Student: What is the target, and where does the binder sit?

Tutor: It is a Bacillota protein containing a resolvase/invertase-type recombinase catalytic domain. The site is mostly helical, with hydrophobic side chains bordered by charged ones.

Student: Here is the target sequence: MDEKKRAWLYCRIDAPEDEHGRLKGQQKELADYAGQMGFEVVGVSQDTGSGLNFARSGLAEVIEAAAEGKLDVLLIVNLSRLGRDTVKTMDFIRGLDQLGIGLYSPLEGEIKLTRLEEMYGGLAAMRME

And the starting minibinder, 63 residues long: QKKKKRRRRLSSEEIMEALEDFMKFFASNGMFEDFEPVFERIAKKFLGKDDFKKWRRFFKSFQ

Co-folded model of the target and the binder:
Amino acid sequence: MDEKKRAWLYCRIDAPEDEHGRLKGQQKELADYAGQMGFEVVGVSQDTGSGLNFARSGLAEVIEAAAEGKLDVLLIVNLSRLGRDTVKTMDFIRGLDQLGIGLYSPLEGEIKLTRLEEMYGGLAAMRME
Amino acid sequence: QKKKKRRRRLSSEEIMEALEDFMKFFASNGMFEDFEPVFERIAKKFLGKDDFKKWRRFFKSFQ
């Protein structure tokens, strides 16, 4: 019998403040998904961020928790919560993979680096130029 | 289970390699300078002395 995977929920909006609950909405969606998957929620962090250079302190919390071995999976609503350009976000996803952390979204299920590389490989090559 | 699942302490080398990829992510998004203190804090907290020296050399290549 496998142990429950420990899930961290990461939420982000493209605004400087969460006036009315968009971060709470994302958190609820991700918590519901964690329940459906049998994951144990062990942490939540969030960023706000159109125009603010430090909008990603919630990602710093994810990275620190991951380095401490506190999570097995990261939950996001979709890849745009990590970055505006899916091809450019592959470096972050590779970092998670190197730490053995799975990436999940409610719509996609598990987001595998190898599948993204197959899907976006030509775009990634163009980006490197 | 289809894949091995382990709750083990990550090695300093695993952390260093992940930090390098995270740094590339922030650099490609134009945010590296704003997050330099974060990367340095994590490296100091989690890397052993030899791996920290390696990481610092790589870190300087972004400057």

How do they meet?

Tutor: The binder's first helix lays Phe22 and Phe25 against target residues including Leu59, Ile63 and Phe92. Its second helix forms salt bridges from Arg41 to target Glu64 and from Lys45 to target Glu68. None of these binders has been made or tested, so structures and outcomes alike are computed. Each variant is compared with the parent, the best design so far.

Student: What is the expected binding outcome of p.Ala18Leu + p.Phe35Gln?

Tutor: Probably diminished binding, with no reliable pose. In the parent, binder Ala18 sits against target Gly95 and Leu99, and binder Phe35 against target Arg56. Leucine may crowd the first spot and glutamine gives up an aromatic surface at the second, but this variant cannot separate those effects.

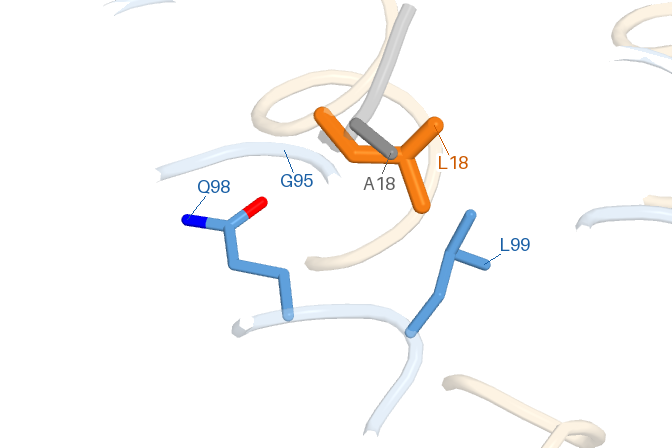
The p.Ala18Leu mutation beside target Gly95, Gln98 and Leu99, with the old side chain gray, the new one orange and target residues blue. In every panel, a dashed line is a polar contact in that particular model; the discussion ignores those that don't recur across predictions.

Student: Would p.Met31Ile be a step backward?

Tutor: Yes, predicted binding worsens, and the placement becomes uncertain. Binder Met31, in the second helix, has no consistent target contact, so the contacts do not explain the loss.

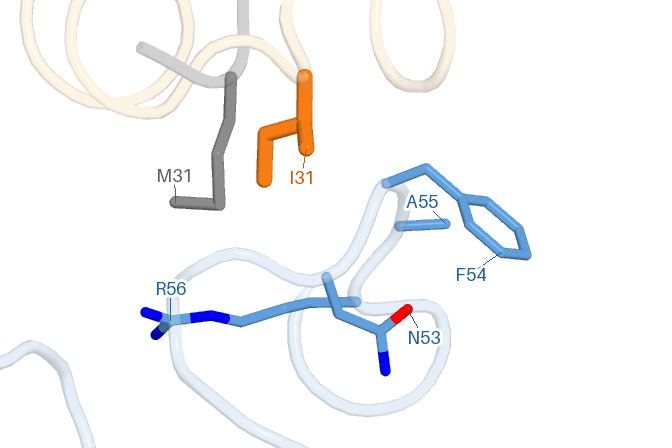
The p.Met31Ile mutation with target Asn53, Phe54, Ala55 and Arg56.

Student: Suppose p.Lys5Arg were introduced. What would happen to binding?

Tutor: Probably little change at all. This position lies in the binder's N-terminal loop. Both side chains are positive, and neither holds on to the target.

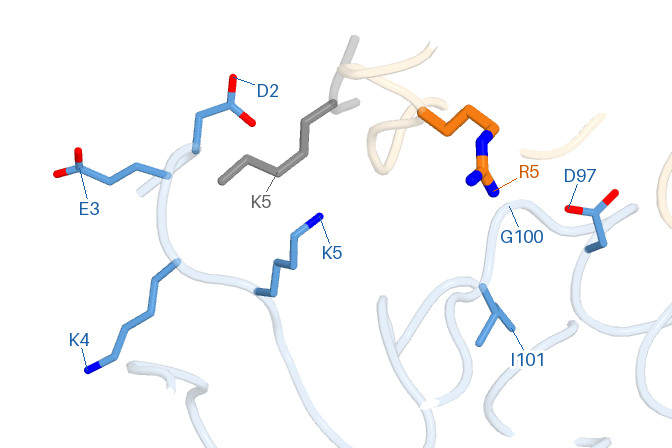
The p.Lys5Arg mutation with target residues including Asp2, Glu3 and Asp97.

Student: How would you rate p.Phe25Trp for affinity?

Tutor: Negative, most likely. Binder Phe25 nestles among target Leu59, Lys88, Thr89, Asp91 and Phe92, whereas the tryptophan variant has no dependable pose. A space that suits a single ring may be too tight for a fused pair.

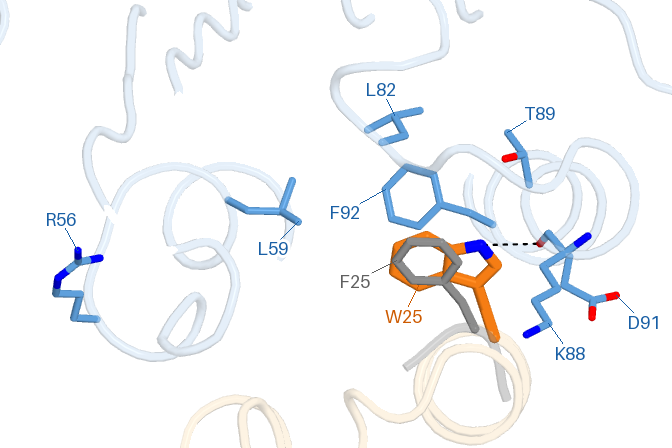
The p.Phe25Trp mutation among target residues including Leu59, Lys88, Asp91 and Phe92.

Student: What should we expect from p.Val38Ile?

Tutor: Probably unchanged binding. Either side chain rests on target Ala60 from the binder's second helix. The extra carbon seems to fit without finding a new partner.

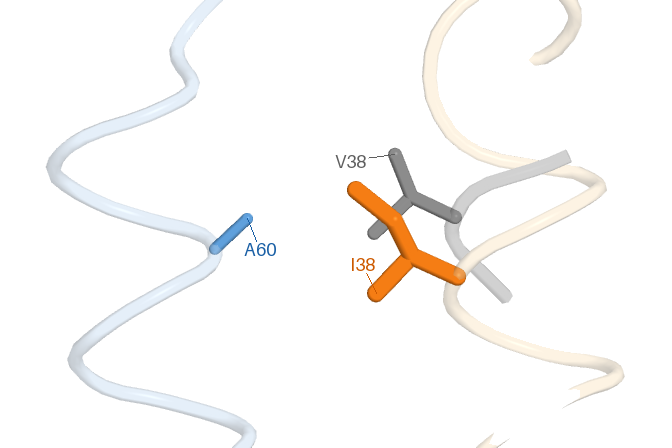
The p.Val38Ile mutation beside target Ala60.

Student: Would p.Ala18Ile set the binder back?

Tutor: Yes, modelled binding weakens and no convincing pose remains. Binder Ala18 lies against target Gly95 and Leu99, with a backbone hydrogen bond to Gln98. Glycine lets a neighboring helix come very close, so a larger side chain probably forces the two apart. That would also fit the earlier leucine variant.

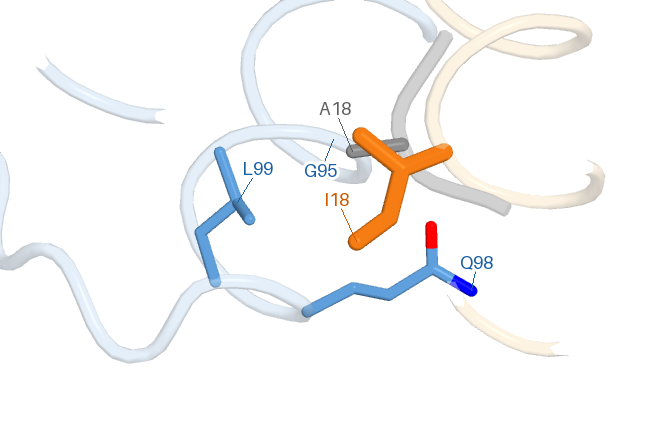
The p.Ala18Ile mutation facing target Gly95, Gln98 and Leu99.

Student: Suppose we introduce p.Glu17Ile. What happens?

Tutor: Binding would likely improve, and this variant becomes the parent. Binder Glu17 only grazes target Gln98, while isoleucine packs against it, and binder Asp21 gains contact with target Gly95. Binder Arg7 loses a hydrogen bond to the backbone of target Lys4. A nonpolar side chain plausibly covers this edge better than a charged one that prefers water.

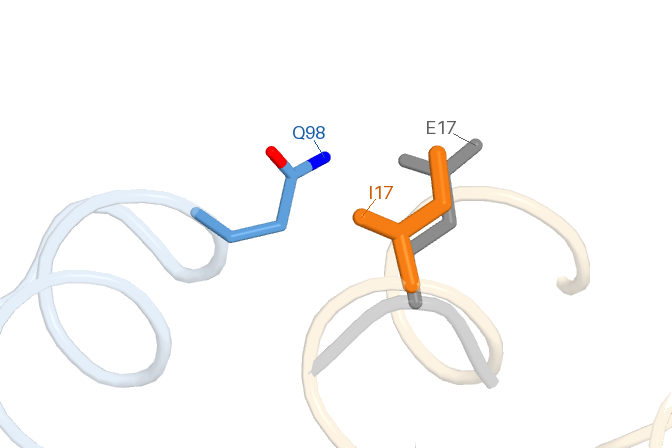
The p.Glu17Ile mutation beside target Gln98.

Student: Is p.Phe39Ala positive, negative or null for affinity?

Tutor: Null, most likely, so the parent stays. Neither residue steadily touches the target from this second-helix position. Binder Phe35 gains contact with target Ile63, while binder Phe25 and Ser28 lose contacts with target Lys88, changes that may offset each other.

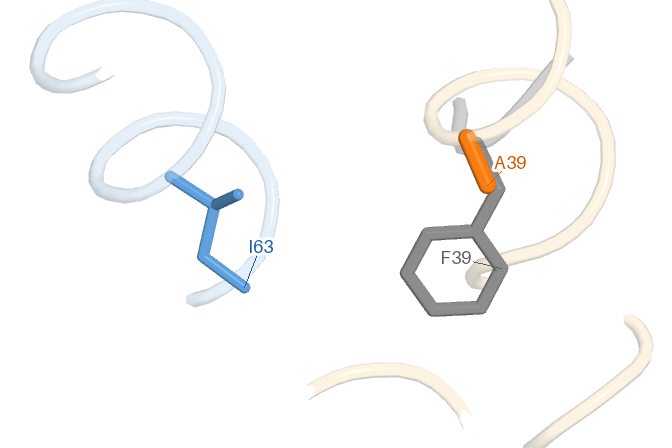
The p.Phe39Ala mutation with target Ile63.

Student: What is the expected outcome of p.Arg7Asn + p.Phe22Tyr?

Tutor: Probably greatly diminished binding, without a trustworthy pose. Binder Arg7 lies against the like-charged target Arg6, while binder Phe22 is surrounded by target Ile63, Phe92, Gly95, Leu96 and Leu99. Burying a hydroxyl in that oily pocket could be costly, though neither mutation appears alone to settle the cause.

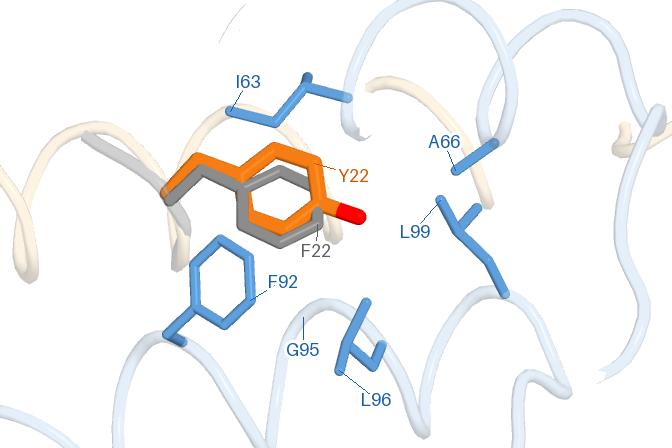
The p.Phe22Tyr mutation, with the variant laid onto the parent's pose, among target residues including Ile63, Phe92 and Leu96.

Student: Would p.Glu14Pro + p.Ile42Tyr be a step backward?

Tutor: Yes, predicted binding falls sharply, and the binder has no clear placement. Its Glu14 only brushes target Gln98 and Leu99, but proline can disturb a helix. Its Ile42 fits against target Ile63, Glu64 and Ala67, where tyrosine may be too bulky. Either or both could be responsible.

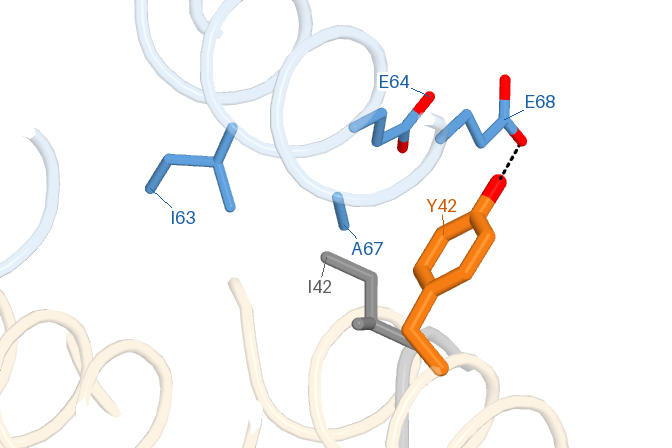
The p.Ile42Tyr mutation beside target Ile63, Glu64, Ala67 and Glu68.

Student: Suppose the binder carried p.Leu10Val. What then?

Tutor: Probably little change in binding. From the binder's loop, Leu10 reaches target Ala67 and Leu99, while the shorter valine just skims Leu99. Leucine's packing there seems to contribute little.

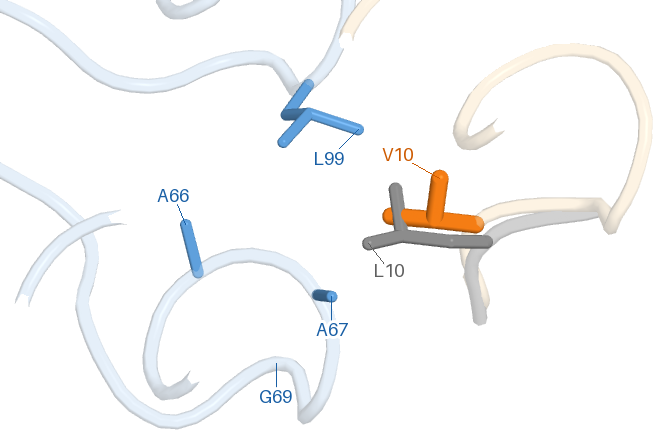
The p.Leu10Val mutation near target Ala66, Ala67, Gly69 and Leu99.

Student: How does p.Ser28Lys rate for affinity?

Tutor: Strongly negative, most likely, and no firm pose emerges. Binder Ser28, in the first helix, touches target Lys88 and shares a backbone hydrogen bond with it. A long, positive side chain there could both crowd and repel the target's lysine.

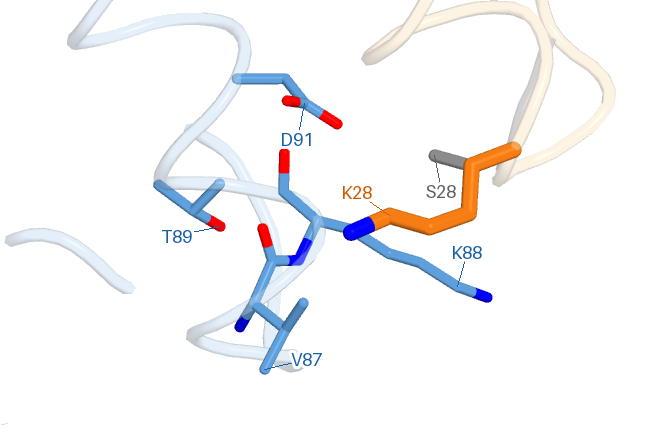
The p.Ser28Lys mutation, with the variant laid onto the parent's pose, near target Val87, Lys88, Thr89 and Asp91.

Student: What is the expected result of p.Asp21Tyr + p.Ser28Ala?

Tutor: Probably improved binding, making this the parent. Binder Asp21 touches target Arg94 and Gly95 but sits near another negative charge, target Asp91. Tyrosine removes that repulsion, spreads over Asp91, Arg94, Gly95 and Gln98, and hydrogen-bonds to the Asp91 backbone. Binder Ala28 gives up serine's contacts with target Lys88.

The pose also shifts, bringing binder Phe25 and Phe26 onto target Phe54 and taking binder Ile17 off target Gln98. The tyrosine is a tempting explanation, but the gain belongs to the pair.

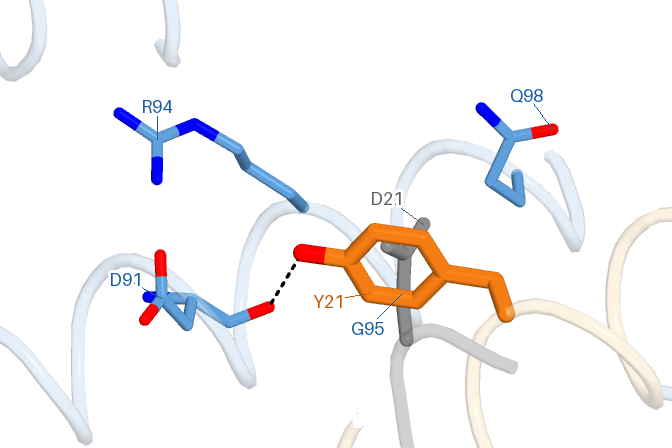
The p.Asp21Tyr mutation beside target Asp91, Arg94, Gly95 and Gln98.

Student: Would p.Leu10Asp + p.Phe35Gln lose ground?

Tutor: No, predicted binding more or less stands still, and the parent stays. Binder Asp10 touches target Leu99 as leucine does. Binder Gln35 makes only glancing contacts, whereas phenylalanine packs against target Ala55, Ala60 and Ile63. As the pose moves, binder Ile17 regains target Gln98 and binder Tyr21 loses its hydrogen bond. Phe35 appears dispensable in this setting, which hints that leucine at 18 is the problem in the first variant.

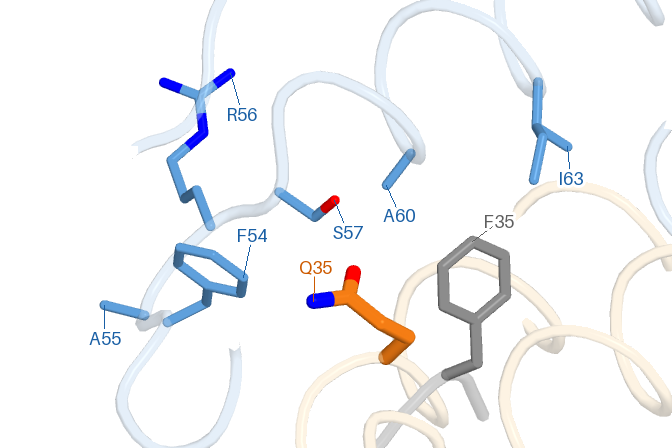
The p.Phe35Gln mutation near target residues including Phe54, Arg56, Ala60 and Ile63.

Student: Suppose p.Tyr21Gln were introduced. How would binding respond?

Tutor: It would probably weaken. Binder Gln21 keeps target Arg94 and Gly95 but loses tyrosine's contacts with Asp91 and Gln98, hydrogen bond included. The pose shifts, and binder Phe25 and Phe26 leave target Phe54. Since glutamine is also uncharged, tyrosine seems to offer more than relief from repulsion, perhaps through its broad ring.

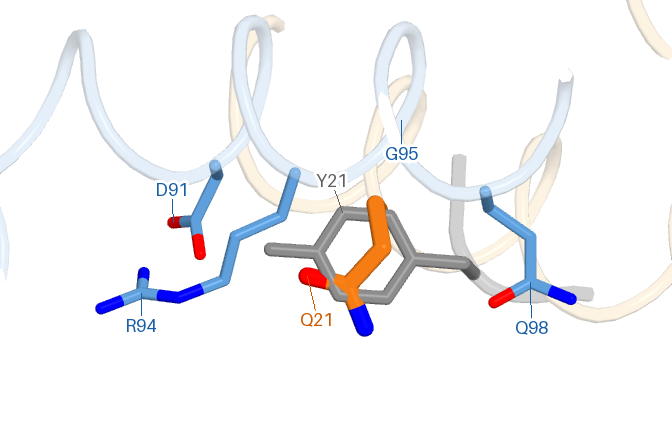
The p.Tyr21Gln mutation beside target Asp91, Arg94, Gly95 and Gln98.

Student: How would you rate p.Arg8Gly + p.Ile15Val?

Tutor: Negative for affinity, most likely. Binder loop position 8 has no lasting target contact with either residue, and first-helix position 15 stays at the fringe of target Ala67. The contacts offer no explanation, and the two mutations cannot be told apart.

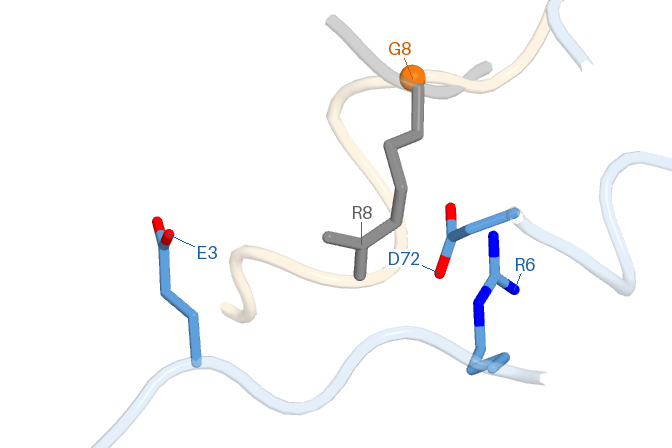
The p.Arg8Gly mutation with target Glu3, Arg6 and Asp72.

Student: What outcome is expected for p.Lys5Ala?

Tutor: Probably unchanged binding. Binder Lys5 has only a marginal contact with target Glu3, and alanine has no steady one. Together with the arginine variant, this suggests the position matters little.

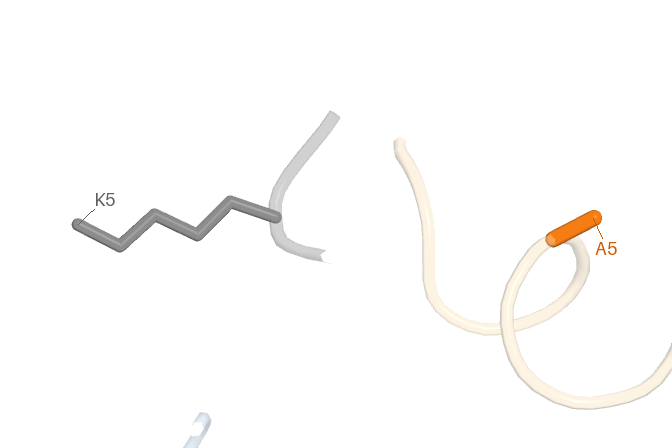
The p.Lys5Ala mutation, with the parent binder laid onto the new pose and no target residue close enough to be drawn.

Student: Would p.Leu10Tyr be a step backward?

Tutor: No, it is a predicted step forward, and it is kept. Binder Tyr10 retains the packing against target Leu99 and adds a hydrogen bond to its backbone. Tyrosine may combine reach with a hydrogen-bond donor in a way leucine, valine and aspartate cannot.

The pose shifts too, which may contribute. Binder Ile17 meets target Gln98, binder Lys24 meets target Asp91, and binder Phe25 trades target Phe54 for Thr89. Binder Tyr21 loses Gln98 and its hydrogen bond, so that bond looks inessential.

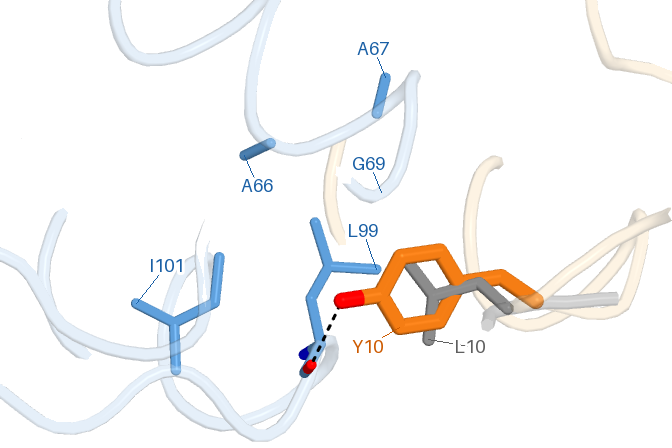
The p.Leu10Tyr mutation near target Ala66, Ala67, Gly69, Leu99 and Ile101.

Student: Which design comes out best overall?

Tutor: The one carrying p.Leu10Tyr + p.Glu17Ile + p.Asp21Tyr + p.Ser28Ala. It is predicted to bind far better than the starting design, with a confidently modelled interface.

Its sequence is: QKKKKRRRRYSSEEIMIALEYFMKFFAANGMFEDFEPVFERIAKKFLGKDDFKKWRRFFKSFQ

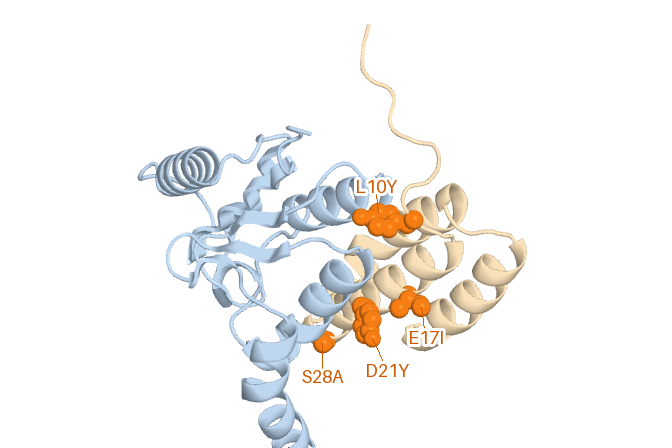
The whole final complex, with the target pale blue, the binder pale orange and the side chains that differ from the start as orange spheres.

Student: So what does this target want from a binder?

Tutor: The predictions favor a snug hydrophobic center. Binder Phe22 and Phe25 cover the patch formed by target Leu59, Ile63, Phe92 and Leu96, while a small Ala18 lets the first helix lie close to target Gly95. On the second helix, binder Val38, Ile42 and Phe46 follow the target from Ala60 to Glu68. Binder Arg41 and Lys45 pair with target Glu64 and Glu68, though no variant probes those salt bridges.

Around that center, the predictions favor uncharged side chains with good packing surfaces: binder Ile17 on target Gln98, Tyr21 across target Asp91, Arg94 and Gly95, and Tyr10 at target Leu99. Binder positions 5, 38 and 39 tolerate the mutations tried.

They disfavor extra bulk at binder positions 18 and 25, glutamine at 21, lysine at 28 and, for unclear reasons, isoleucine at 31. Tyrosine at 22 or 42 and proline at 14 also call for caution, although each appears only alongside another mutation.